# Side-chain edits in a minibinder against a STAS domain

The starting design was an 81-residue minibinder directed at a STAS domain-containing protein from a Poribacteria bacterium.

Target sequence: MRGIPIEEGKVRANSQISIRHEGDIAIFDITGYLTDASESTLTEAYAEDAVQGAGKLLLNFERRSFITSSGFGEIIKLLWRIRDRGQVLRVAHPSNQVRNIFNTIGLSQSIGVFASEAAALEDF

Starting binder sequence: MDEKLLRFLVELALKLAHMLGVNPKEVEDEIEEDIKKGIEEISPDEARVRFTLKDKNGNPKPVVMDLFWSEEVKEWVLKDN

Modelled complex:
């Protein structure tokens, strides 16, 4: 793991994306700040062959997490990638704002939004 | 006007427009003007933004976001409602 120099105006974020595999489901547990500048990004997590080969993905926000401006961009990139590969996405415990944006732009029908990981995994 | 906030909002709005089936290059100027009108800087650390996207059929899609500035990461963060 590489140390990243702190640039003026930007601070290295404590963030963690851990990946669990439950059958054909790849689960991303997100803790801390979701950004595009940390060592642990959605782009890097998605690069795993096992993640790209999974039929189903779950973004889990139940752990304490904060979505920054660049982090929301990372989520949008993920949506494009899963569409390209025909994968299915569910989201557990997103903030109300994220859920409202998904509803507004019509994504709610193509992704499932759930209150908890347990609910999101039920019949997945 | 906080230029970092404006850049973030325009980039995000263009990505959302693209997901709605609209070519971002065709709507960039319109979106930027709408966002400039829709930003309310409540305090140095807190903002609300309102803007309206249109899908490929012309249907309006209003977006509202509440944001705070995080000194820890030097970025605007979506508030947890």

All structures and binding effects here are model predictions, and experiments might show something different.

The binder's first helix laid L12, K15, L16, M19 and L20 against a largely hydrophobic target surface that included F72, I76, I101 and I105. From strand 3, binder M65 also reached target I101. Strand 4 paired with a target loop through a backbone hydrogen bond between binder L78 and target I67, while binder S70, E72, V73 and V77 gathered around target Y33.

Each trial edited the binder and was compared with the baseline, meaning the best design up to that point.

## Trial 1: H18G and W76S

H18, in helix 1, rested against target W80, while W76, in strand 4, only grazed target T68 and S69. With glycine and serine in their places, the design was far less likely to bind, by the model.

No reliable pose emerged. Glycine may have destabilized the helix, or the tryptophan may have supported the binder's own fold. The starting design remained the baseline.

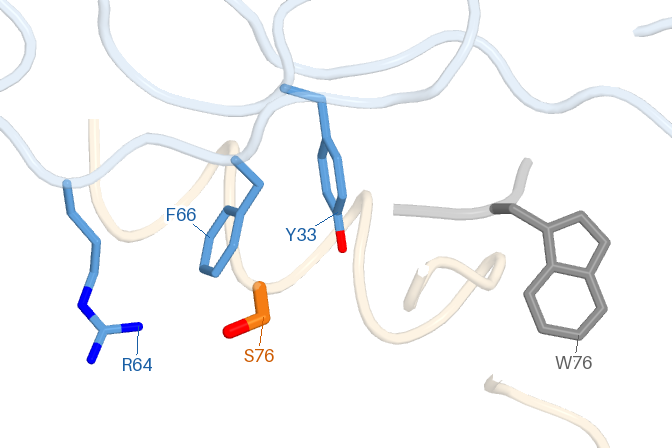
W76S, with the variant laid onto the earlier pose, showing the old side chain in gray, the new one in orange and target Y33, R64 and F66 in blue. Only one of the repeated predictions is pictured each time, with dashes for its possible hydrogen bonds; only those that persist from model to model count as bonds in the text.

## Trial 2: V73A and K74I

The loop residue V73 lay against target Y33, and K74, in strand 4, had no lasting partner on the target. The edits were computed to be roughly neutral and were not kept.

Alanine still reached the tyrosine, and isoleucine made no steady contact. A methyl group apparently sufficed to maintain packing at position 73.

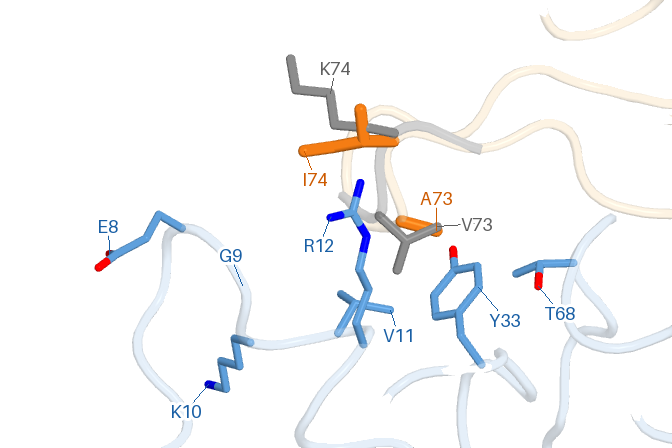
V73A and K74I near target V11, R12, Y33 and T68.

## Trial 3: E72R and L78I

E72 touched target Y33 from the loop, and L78 made strand 4's backbone bond to target I67. By the model, binding was about as likely as before, so the baseline stood.

Arginine kept the tyrosine contact despite the reversed charge, perhaps because both side chains offer methylene groups to the ring. Isoleucine preserved the backbone bond and added contact with target Q97.

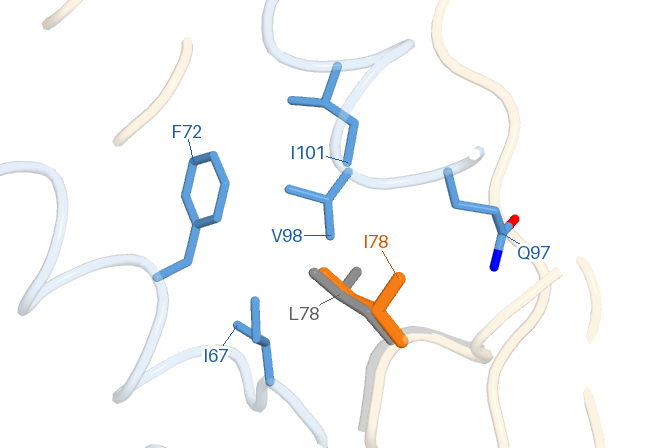
L78I among target I67, F72, Q97, V98 and I101.

## Trial 4: P62H and V77N

In strand 3, P62 brushed target T104, and in strand 4, V77 sat against target Y33 and F66. The computed effect was neither favorable nor unfavorable, and the edits were dropped.

Histidine stayed at the margin. Asparagine kept target Y33 and traded F66 for T68, suggesting that this site could accommodate a small polar side chain.

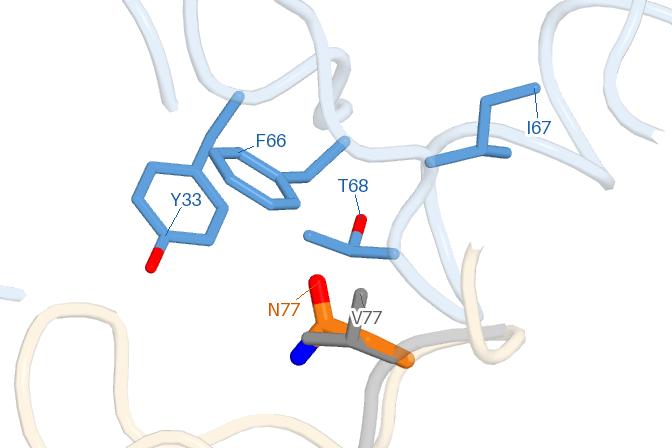
V77N beside target Y33, F66, I67 and T68.

## Trial 5: L12M and V77T

L12 met target F72 from helix 1, and V77 again began against target Y33 and F66. This variant was about as likely to bind as the baseline, by the model, and did not replace it.

Methionine, flexible and nonpolar, maintained the phenylalanine contact. Threonine, shaped much like valine, touched target Y33 and T68, as asparagine had.

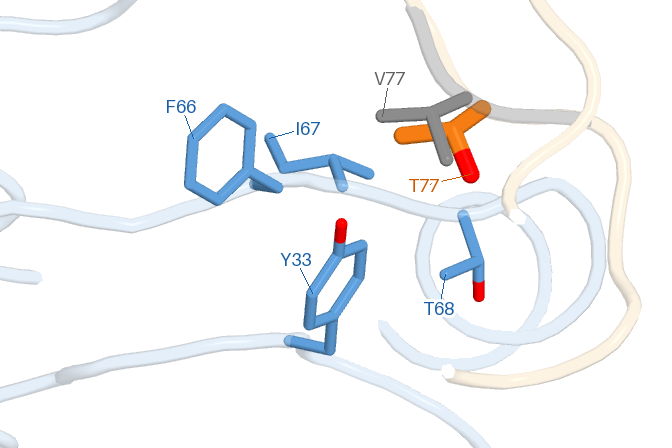
V77T with target Y33, F66, I67 and T68.

## Trial 6: V73D and D80L

Both positions lay in loops, with V73 against target Y33 and D80 scarcely reaching target S95. The pair was computed to be unfavorable and was discarded.

The pose shifted. Leucine nestled among target L34, F61, S65, F66 and I67, and formed backbone bonds with target S65 and S95. Meanwhile, aspartate hardly touched target Y33, and binder S70 and E72 lost it altogether. Loosening that cluster may have cost more than the leucine gained, though either edit could have driven the shift.

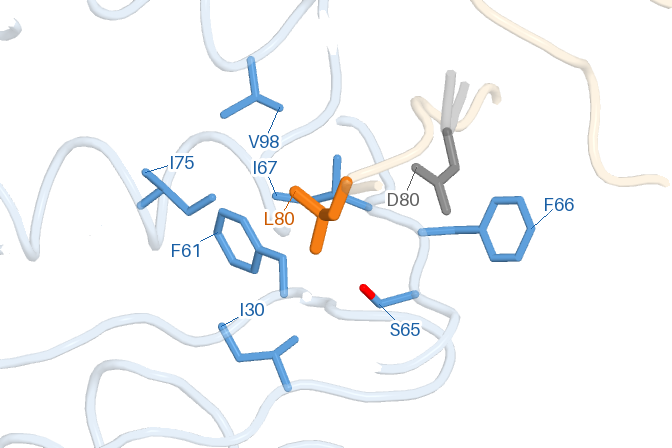
D80L near target F61, S65, F66 and I67, with the old binder laid onto the new pose.

## Trial 7: L20F and L78K

L20, in helix 1, contacted target I105, while L78 paired with the backbone of target I67. The model made this variant much less likely to bind, and both leucines stayed.

Phenylalanine reached target T104 as well as I105. Lysine kept the backbone bond and added a hydrogen bond to target S95. However, binder L16 and M65 came off target I101, and binder K79 lost its backbone bond to target Q97. Either the added bulk or a charge beside the hydrophobic surface probably disturbed the packing.

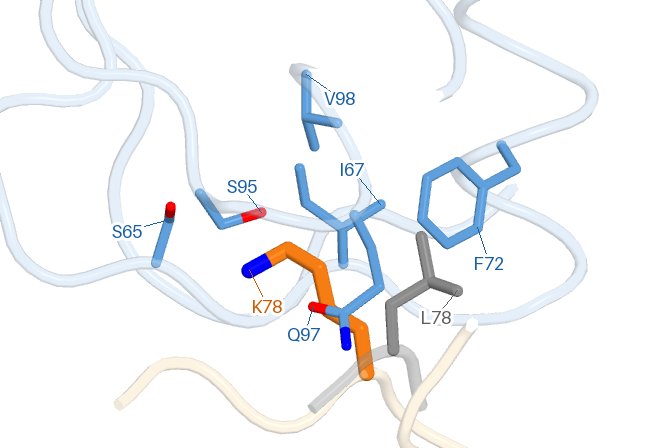
L78K among target I67, F72, S95 and Q97.

## Trial 8: V64T and S70D

In strand 3, V64 lightly touched target Q97, and S70 hydrogen-bonded to target Y33. The edits left binding about equally likely, by the model, and were set aside.

Threonine remained peripheral. Aspartate retained the hydrogen bond, plausibly because it can accept one from a tyrosine hydroxyl just as serine can.

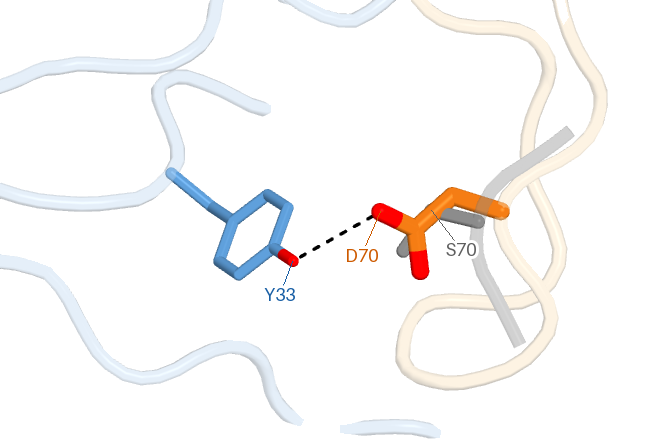
S70D next to target Y33.

## Trial 9: M65W and V73W

Tryptophan replaced both M65, which lay on target I101, and V73, which lay on target Y33. The combination was computed to be strongly unfavorable, leaving the baseline unchanged.

Binder W65 met target F72 instead of I101, and binder L16 also left I101. Binder W73 spread across target N14, Y33 and T35, while binder S70 lost its hydrogen bond to that tyrosine and E72 its packing. The large rings seemed to gain contacts at their neighbors' expense, although their separate effects were unknown.

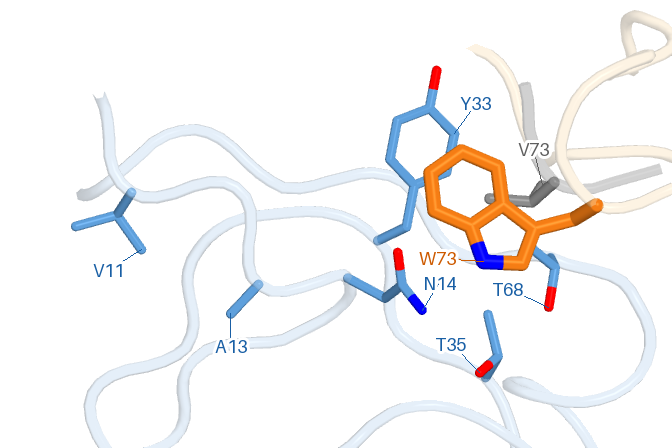
V73W near target A13, N14, Y33 and T35.

## Trial 10: L67Y and V73I

L67, in strand 3, had no consistent target contact, and V73 leaned on target Y33. The edited design was more likely to bind, by the model, and became the baseline.

Tyrosine formed a hydrogen bond to target S69, which leucine's side chain could not do. Isoleucine, one carbon larger than valine, held target Y33 and also reached A13. Helix 1 gained contacts with target I76 and K77. Binder E75 lost a hydrogen bond to target T68 but no longer sat near the like charge of target D36. Added reach and reduced repulsion may both have helped, and neither edit could be credited alone.

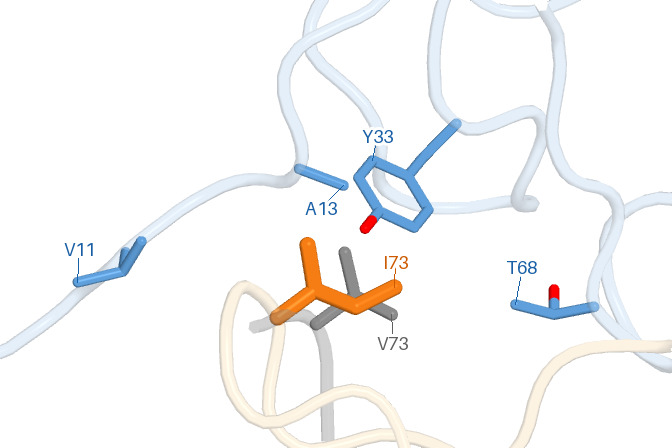
V73I with target V11, A13, Y33 and T68.

## Trial 11: L9T and P62Q

L9, in helix 1, skimmed target S69, and P62 made similarly faint contact with target T104. The pair was computed to make little difference and was not carried forward.

Both polar replacements stayed on the fringe of the interface, which probably explained the tolerance.

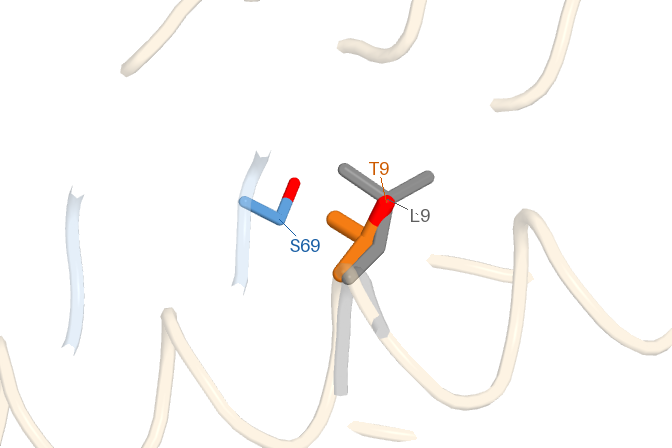
L9T beside target S69.

## Trial 12: F8S and V63I

In this baseline, F8 of helix 1 rested on target S70, while V63 of strand 3 only just reached target I101 and T104. The edits were computed to be favorable, and both joined the baseline.

Isoleucine now packed against target I101, whereas serine merely brushed target S69. Binder K15 gained target W80, although binder L16 lost target I105. The longer side chain at 63 may have filled a hydrophobic gap, and removing the ring at 8 may have let the helix settle. The trial did not separate these possibilities.

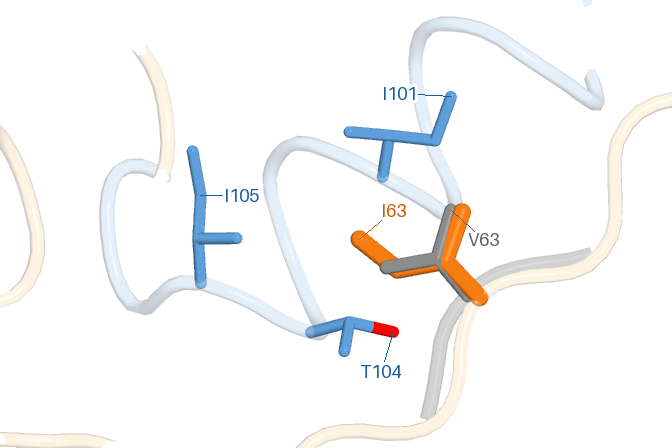
V63I facing target I101, T104 and I105.

## Trial 13: H18A and N81V

H18 lay against target W80, and the terminal N81 against target N96. By the model, the variant was about as likely to bind, and the baseline was retained.

Both contacts faded, and binder K15 also left target W80. The histidine's packing therefore seemed dispensable. Since alanine suits a helix, the loss in trial 1 more plausibly came from glycine's flexibility, the removal of binder W76, or both.

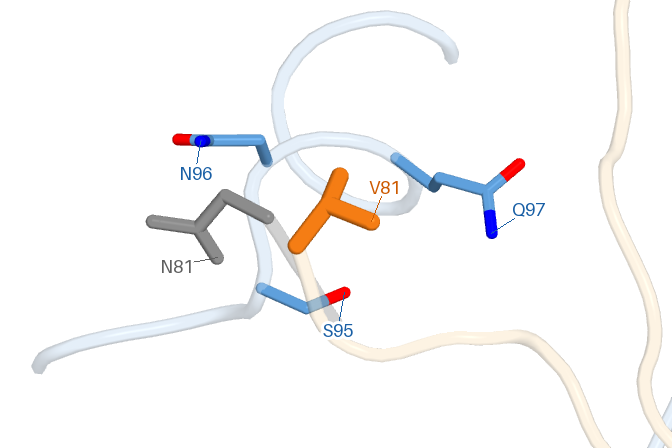
N81V near target S95, N96 and Q97.

## Trial 14: L12Y and M65N

L12 contacted target S69 and F72, and M65 covered target I101. Binding became far less likely, by the model, so neither edit was kept.

Tyrosine still touched target F72, but asparagine left I101 and hydrogen-bonded to target Q97. Binder S8 took over from Y67 in bonding to target S69. As in trials 7 and 9, a large setback accompanied the separation of binder position 65 from target I101. A polar bond seemed a poor substitute for that packing, though crowding by the new tyrosine could also have contributed.

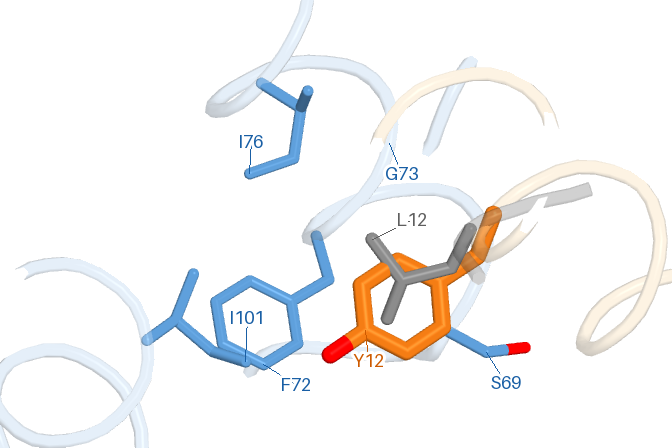
L12Y among target S69, F72, G73 and I76.

## Trial 15: I63P and L78M

I63 sat against target I101, while L78 both touched target I67 and bonded to its backbone. These edits were computed to be highly unfavorable and were rejected.

The pose was too uncertain for contacts to explain the result. Proline lacks an amide hydrogen and fits poorly within strands, so it may have distorted strand 3, but an effect of the methionine could not be excluded.

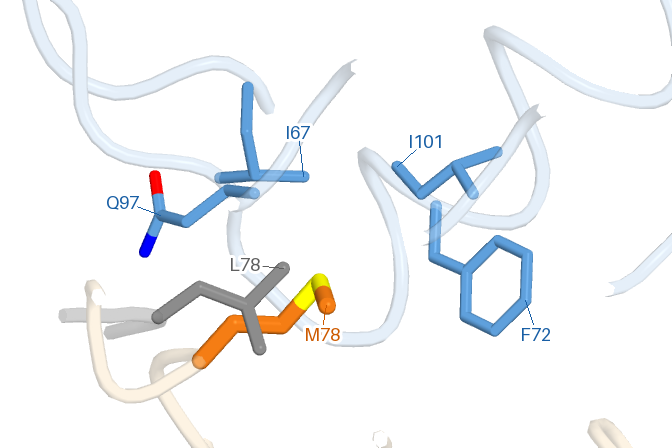
L78M with target I67, F72, Q97 and I101.

## Trial 16: K15L and H18R

From helix 1, K15 stretched across target G73, I76, K77 and W80, and H18 shared that tryptophan. The computed effect was close to neutral, and the baseline held.

Both replacements kept the same partners. Lysine had probably been packing through its hydrocarbon stem, a role that leucine could also fill.

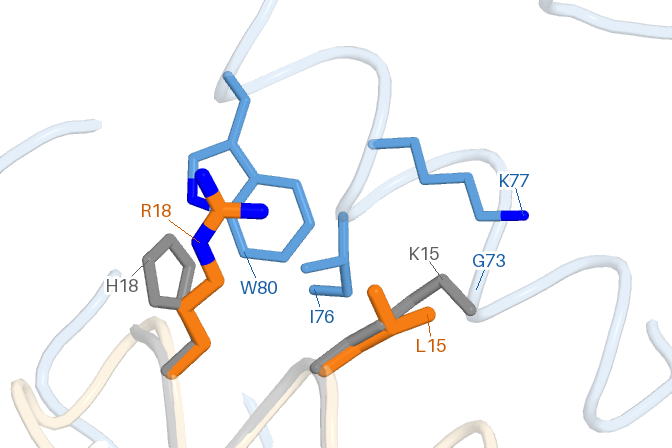
K15L and H18R against target G73, I76, K77 and W80.

## Trial 17: S8E and N81V

S8 made glancing contact with target S69, and N81 rested on target N96. The variant was no more or less likely to bind, by the model, and was not adopted.

Valine again had little contact with target N96. Glutamate approached the like charge of target D36 without an evident penalty, perhaps because water could screen the charges at this edge.

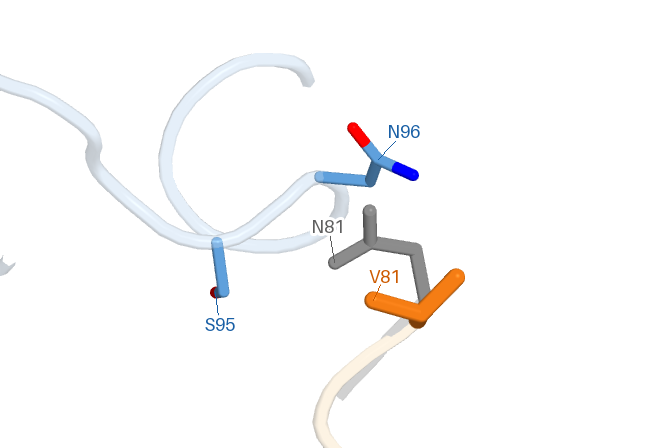
N81V beside target S95 and N96.

## The final design and what the target wants

The best design came from trial 12 and carried F8S, V63I, L67Y and V73I. By the model, it was far more likely to bind than the start, and its interface was predicted with confidence.

Final binder sequence: MDEKLLRSLVELALKLAHMLGVNPKEVEDEIEEDIKKGIEEISPDEARVRFTLKDKNGNPKPIVMDYFWSEEIKEWVLKDN

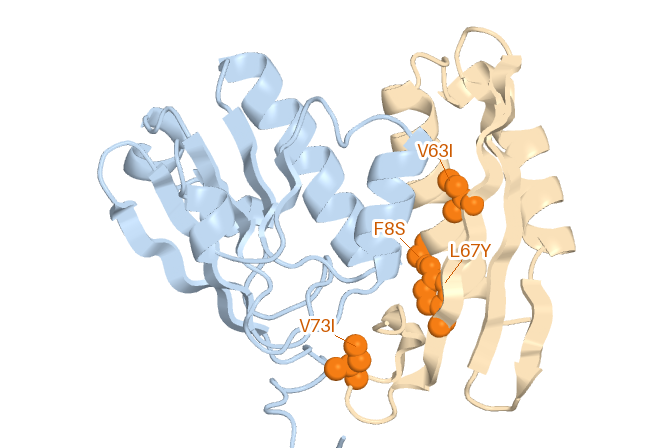
The whole final complex, with the target pale blue, the binder pale orange and the side chains that differ from the start as orange spheres.

The predictions favored nonpolar coverage of target F72, I76, I101 and I105, supplied by binder L12, L16, M19 and L20 in the helix and I63 and M65 in strand 3. They also favored leucine or isoleucine at binder position 78, whose backbone paired with target I67. The preferred design combined a small residue at 8 with a tyrosine at 67 bonded to target S69. Around target Y33, it placed a hydrogen-bonding side chain at binder position 70 and a medium-sized aliphatic one at 73. Binder positions 15, 62, 72, 77 and 81 tolerated the replacements tried.

Because edits came in pairs, the features to avoid remained inferences: glycine in the helix, proline at 63, loss of binder W76, charge at 73 or 78, a polar residue at 65, and bulky rings at 12, 20, 65 or 73. Above all, the predictions favored extending contacts while keeping binder M65 on target I101 and the cluster around target Y33 intact.